# Substitutions in a minibinder against a DUF2507 protein

How can a small helical protein complement a surface that mixes acids, bases and exposed hydrophobic groups? Covering a nonpolar side chain is generally favorable, but covering a charged one strips away water that a polar partner must replace. A site on a DUF2507 domain-containing protein from Bacillales posed this problem for a 66-residue minibinder. All structures and binding effects here were computed, not measured.

Target sequence: MKKNIAAAIEEEIQTETFQVPAFGYELIREVLLNDILGKDSNKILYWAGKQLARKFPLNGDQEVMEFFQSAGWGDLEILKYTKNEMELSLTGEIISRRLDLHPDCHFQLEAGFLAEQFTLQKKFLSESTEEVKRRAKKVTFTIQWDPRDPI

Starting binder: MIKAEGLSKKQKLRHKLSAMREIRRALRRGDYGALEPIARKYGGILDPLSFLFNVIILYERQLEQQ

Each step modified the current lead, meaning the best design up to that point.

## Step 1: L13G, R21Y, I57A and E60P

With L13G, R21Y, I57A and E60P, binding was expected to fall far below that of the starting design, which remained the lead. Binder Leu13 had rested on target strand residues including Thr142 and Gln144, and Ile57 on target Lys50 and Arg54. Binder Arg21 had formed salt bridges with target Asp146 and Asp149, and Glu60 with target Arg54.

The variant could not be placed reliably on the target. Lost packing, lost charges and helix destabilization by glycine and proline were all plausible causes.

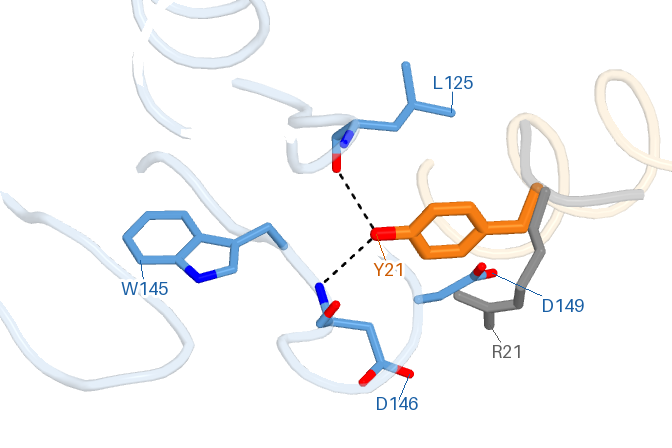
R21Y near target Leu125, Trp145, Asp146 and Asp149, with the old side chain gray, the new one orange and target residues blue. These views use one predicted model apiece and draw its polar contacts as dashes; the text counts only contacts that most of the models share.

## Step 2: R21D, R24D, R25K and I57S

Following R21D, R24D, R25K and I57S, predicted binding was reduced, and the set was dropped. Binder Asp21 put a negative charge beside target Asp149, while Asp24 lost arginine's hydrogen bond to the backbone of target Pro150. Binder Ser57 exchanged packing for hydrogen bonds to target Arg54, and position 25 had no lasting contact either way. Repulsion from the acidic target loop may have contributed, although no substitution was isolated.

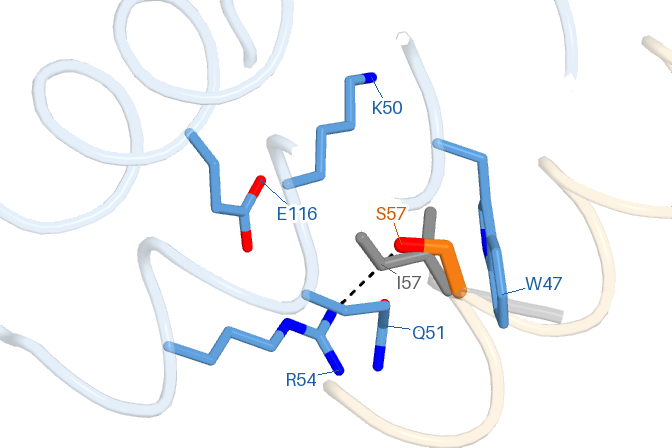
I57S with target Trp47, Lys50, Gln51, Arg54 and Glu116.

## Step 3: S50Q

Introduced into this binder, S50Q was a predicted improvement and entered the current lead. Ser50, on the binder's third helix, had only grazed target Lys43, whereas glutamine lay against it. The longer side chain probably closed a gap while keeping a polar tip suited to charged surroundings.

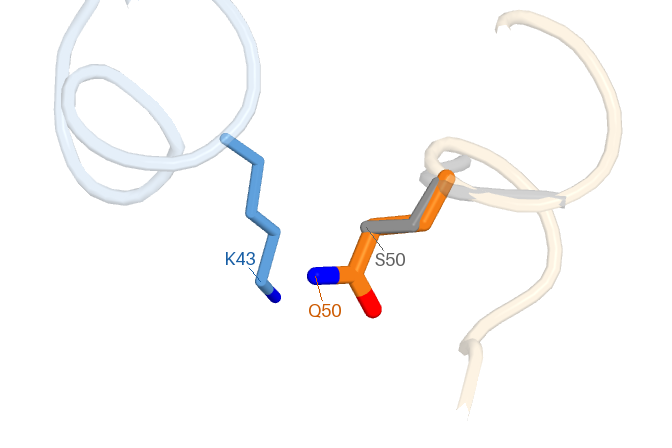
S50Q beside target Lys43.

## Step 4: K9F, R14K, I57V and R61E

Judged by the predictions, K9F, R14K, I57V and R61E were a large loss for binding, and none was kept. Binder Lys9 had hydrogen-bonded to the backbone of target Glu130, Arg14 had brushed target Gln144, and Arg61 had paired with target Glu116. No dependable bound arrangement emerged for the variant. Reversing the charge facing Glu116 was one plausible cause, inseparable from the other changes, including the shorter side chain at binder position 57.

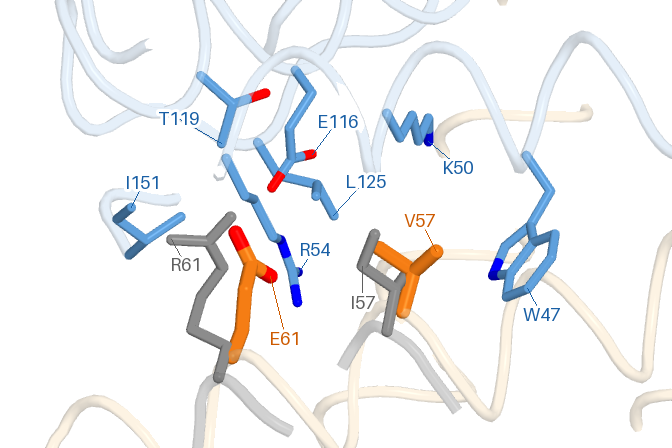
I57V and R61E among target residues including Lys50, Arg54, Glu116 and Leu125.

## Step 5: I57E

Carrying I57E, the binder was predicted to attach more firmly, and this variant became the current lead. Glutamate gave up isoleucine's packing against target Arg54, but still lay along target Lys50 and now formed a salt bridge with it. Binder Arg61 also gained contact with target Leu125. These gains apparently outweighed bringing an acid close to target Glu116 and Glu127.

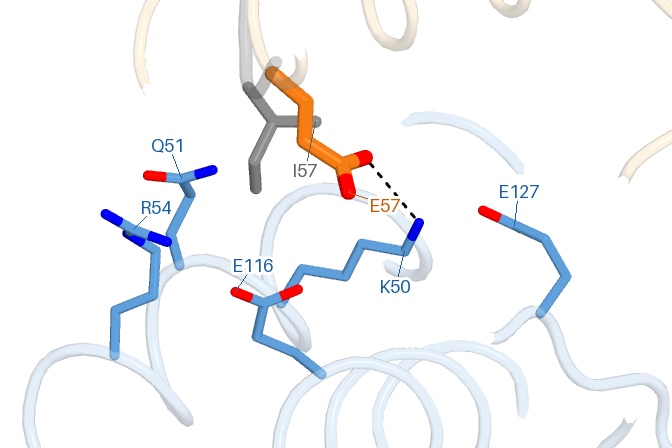
I57E with target Lys50, Gln51, Arg54, Glu116 and Glu127.

## Step 6: Q50L

Computationally, the binder carrying Q50L bound far less favorably than the current lead, so Gln50 stayed. Leucine still rested against target Lys43, and binder Asp47 was no longer close to the like charge of target Asp40. The contacts therefore did not explain the loss, though a preference for polarity here was possible.

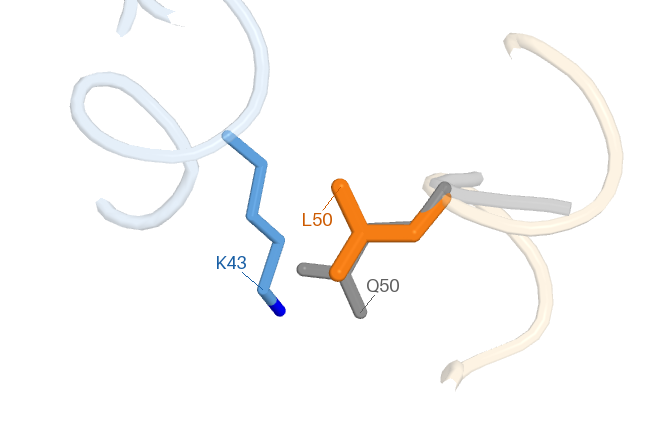
Q50L beside target Lys43.

## Step 7: K10N

With K10N, binding was expected to decrease, and the current lead was retained. Lys10, on the binder's first helix, had formed a salt bridge with target Glu85 despite the nearby target Lys80. The shorter, neutral asparagine scarcely reached target Glu85, Thr142 and Gln144. The ion pair seemed worth more than relief from the neighboring positive charge.

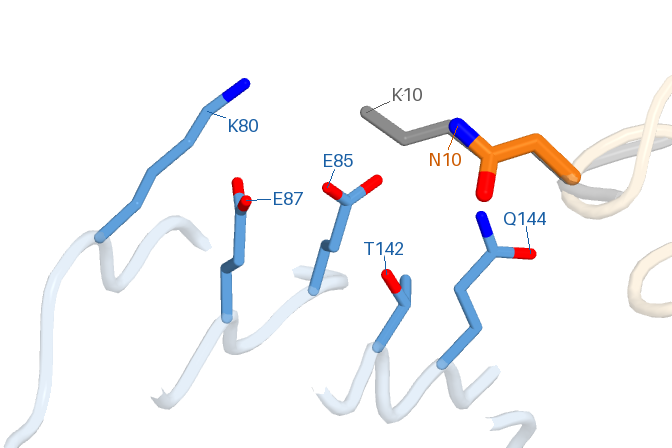
K10N with target Lys80, Glu85, Glu87, Thr142 and Gln144.

## Step 8: L49R

Following L49R, modelled binding was reduced, so Leu49 stayed. Both side chains leaned on target Asp40 from the binder's third helix, and arginine added a salt bridge to it. The contacts alone gave no reason for the decline, but an exposed ion pair may not repay the cost of dehydrating and ordering a flexible side chain.

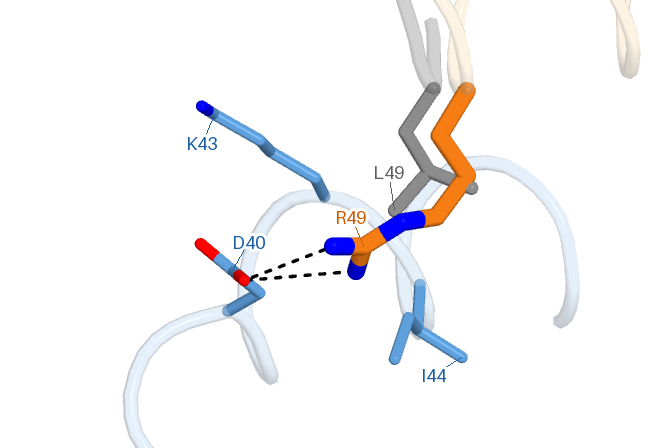
L49R with target Asp40, Lys43 and Ile44.

## Step 9: R24V

Introduced into the current lead, R24V was a large predicted setback and was discarded. Binder Arg24 had lain against target Leu125, paired with Asp149 and hydrogen-bonded to the backbone of Pro150. Valine only skimmed target Leu125, which gained contact with binder Met20 but lost it with Arg61. Arginine's long stem and charged tip probably served this part of the target in ways a short hydrophobic group could not.

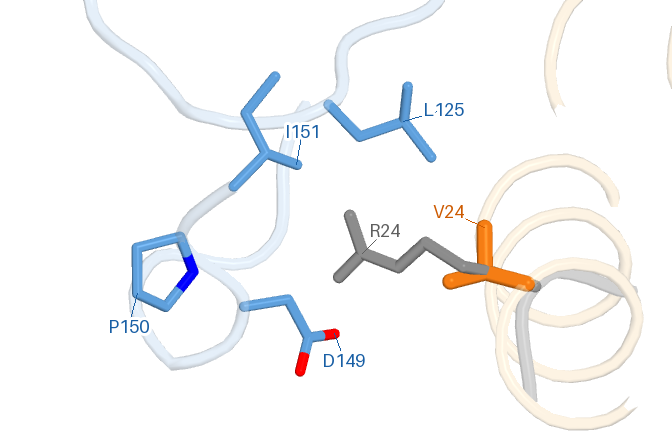
R24V with target Leu125, Asp149, Pro150 and Ile151.

## Step 10: K10R, G33D, G43P and F53L

As modelled, K10R, G33D, G43P and F53L amounted to a large loss, leaving the current lead unchanged. Binder Lys10 had paired with target Glu85, and Phe53 had covered target Ile44 and Trp47. Both glycines sat in the binder's second helix without persistent target contacts. The variant's placement was too uncertain to interpret, though lost aromatic packing or a helix distorted by proline could have contributed.

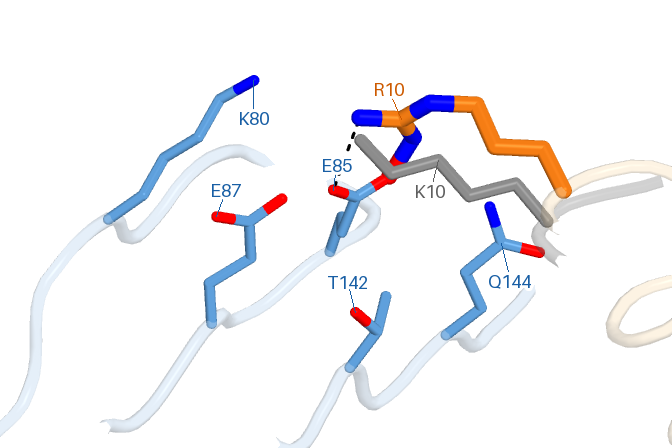
K10R with target Lys80, Glu85, Glu87, Thr142 and Gln144.

## Step 11: L52K

Carrying L52K, the binder was expected to hold the target more firmly, and the substitution joined the current lead. Neither residue at this third-helix position made a lasting target contact, so the interface offered no explanation. Lysine may simply have suited the binder's own surface better.

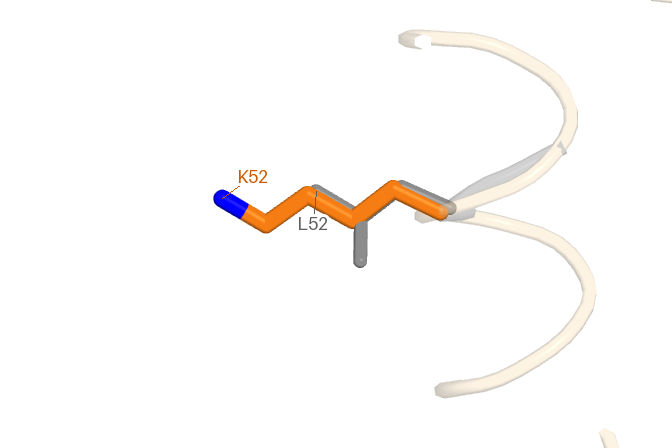
L52K, with no target residue near enough to be drawn.

## Step 12: Q62H

Computationally, the binder carrying Q62H bound comparably to the current lead, which kept Gln62. Neither side chain steadily engaged the target from this position late in the third helix, consistent with a tolerated polar exchange.

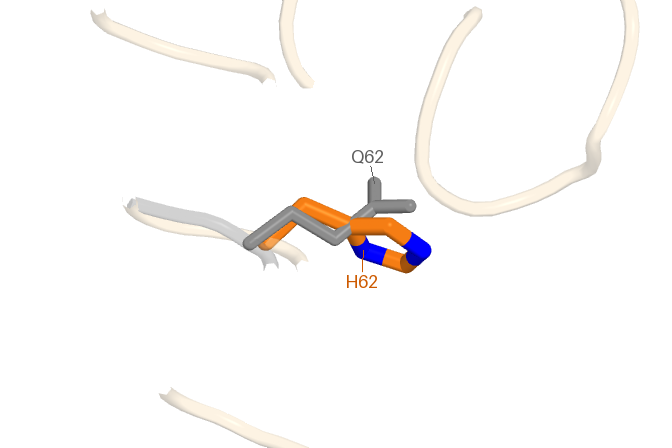
Q62H, with no target residue near enough to be drawn.

## Step 13: K10N, R24V, F53M and R61I

With K10N, R24V, F53M and R61I, binding was expected to drop sharply, and the set was rejected. Binder positions 10, 24 and 61 lost their salt bridges to target Glu85, Asp149 and Glu116, respectively, and binder Leu58 left target Leu125. Binder Met53 still covered target Ile44 and Trp47.

New links from binder Asn10 to target Gln144 and from binder Glu60 to target Arg54 evidently did not compensate. K10N and R24V had each been unfavorable alone, but the shares of the other two remained unknown.

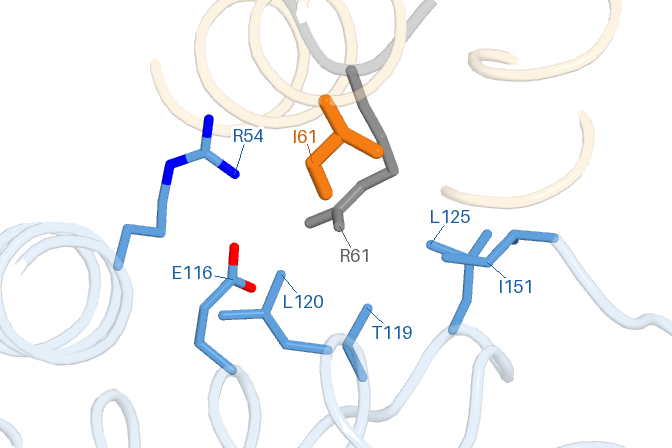
R61I among target residues including Arg54, Glu116, Thr119 and Leu125.

## Step 14: Q50W

Following Q50W, predicted binding was reduced, and glutamine was retained. Tryptophan left target Lys43 for Tyr46 and Glu127, hydrogen-bonding to the latter. Despite some added packing elsewhere, binder Lys16 lost its salt bridge to target Glu127, Leu17 its contact with target Ser126, and Phe53 its contact with target Ile44. The bulky ring seemed to gain partners at its neighbors' expense.

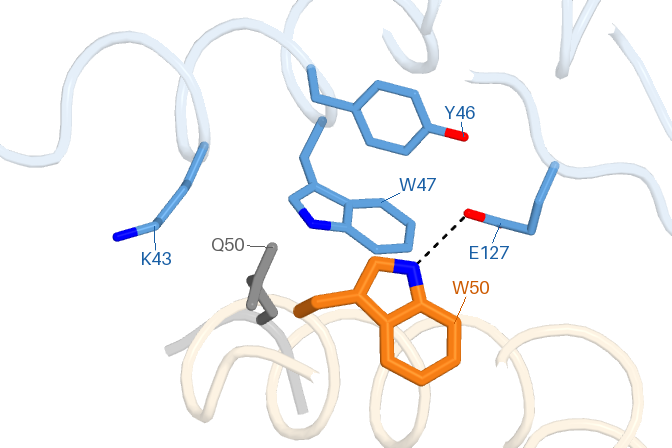
Q50W with target Lys43, Tyr46, Trp47 and Glu127.

## Step 15: L49Y

Introduced into this binder, L49Y was a predicted setback and was not kept. Tyrosine reached target Lys43 and Ile44 as well as Asp40, while target Leu125 traded contact with binder Arg61 for Met20. The broader local packing did not explain the decline, but the arginine and tyrosine results together suggested that position 49 disfavored larger, more polar side chains.

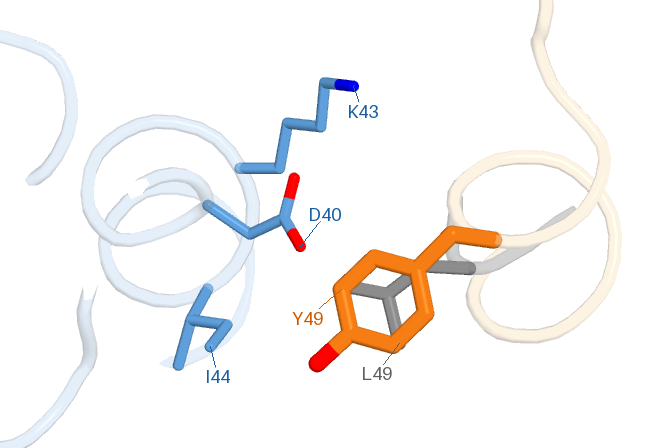
L49Y with target Asp40, Lys43 and Ile44.

## Step 16: L27I, Q50N, N54A and I56K

Judged by the predictions, L27I, Q50N, N54A and I56K were a gain for binding, and all were carried forward. Binder Asn50 stayed against target Lys43 and added a hydrogen bond to target Trp47. Binder Ala54, Met20 and Glu57 also settled against that ring, although Arg61 lost contact with target Leu125. Binder positions 27 and 56 had no steady target partner before or after. Fuller enclosure of Trp47 plausibly helped, but no single substitution could be credited.

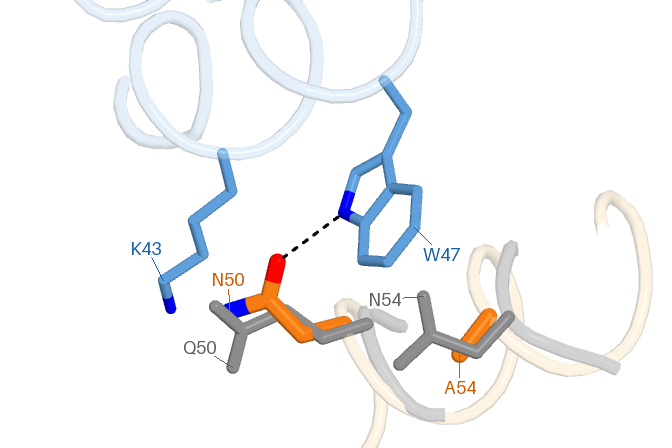
Q50N and N54A with target Lys43 and Trp47.

## The design with L27I, S50N, L52K, N54A, I56K and I57E

Step 16 gave the best design overall, with a confidently modelled interface and far better predicted binding than the start.

Final binder: MIKAEGLSKKQKLRHKLSAMREIRRAIRRGDYGALEPIARKYGGILDPLNFKFAVKELYERQLEQQ

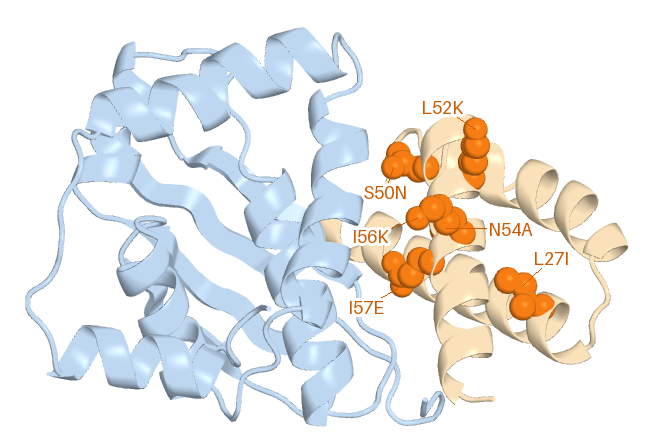
The whole final complex, with the target pale blue, the binder pale orange and side chains that differ from the start as orange spheres.

## What the predictions favored

On the binder's first helix, the predictions favored long basic side chains: Lys10 facing target Glu85 and Glu87, and Arg24 reaching target Asp149 and the Pro150 backbone. The best design also retained binder Lys16 and Arg21 opposite target acids, and hydrophobic Leu13, Leu17 and Met20 around target Glu127, although none of these was varied alone.

On the third helix, they favored leucine at 49, an amide at 50 beside target Lys43, and glutamate at 57 opposite target Lys50. Binder Phe53 and Ala54 against target Trp47, and Arg61 paired with target Glu116, were supported only by combined substitutions. Away from the contacts, lysine was preferred to leucine at binder position 52.

The predictions argued against short neutral residues at binder positions 10 and 24, leucine or tryptophan at 50, and arginine or tyrosine at 49. More tentatively, they disfavored prolines within helices and acids in place of the interface arginines.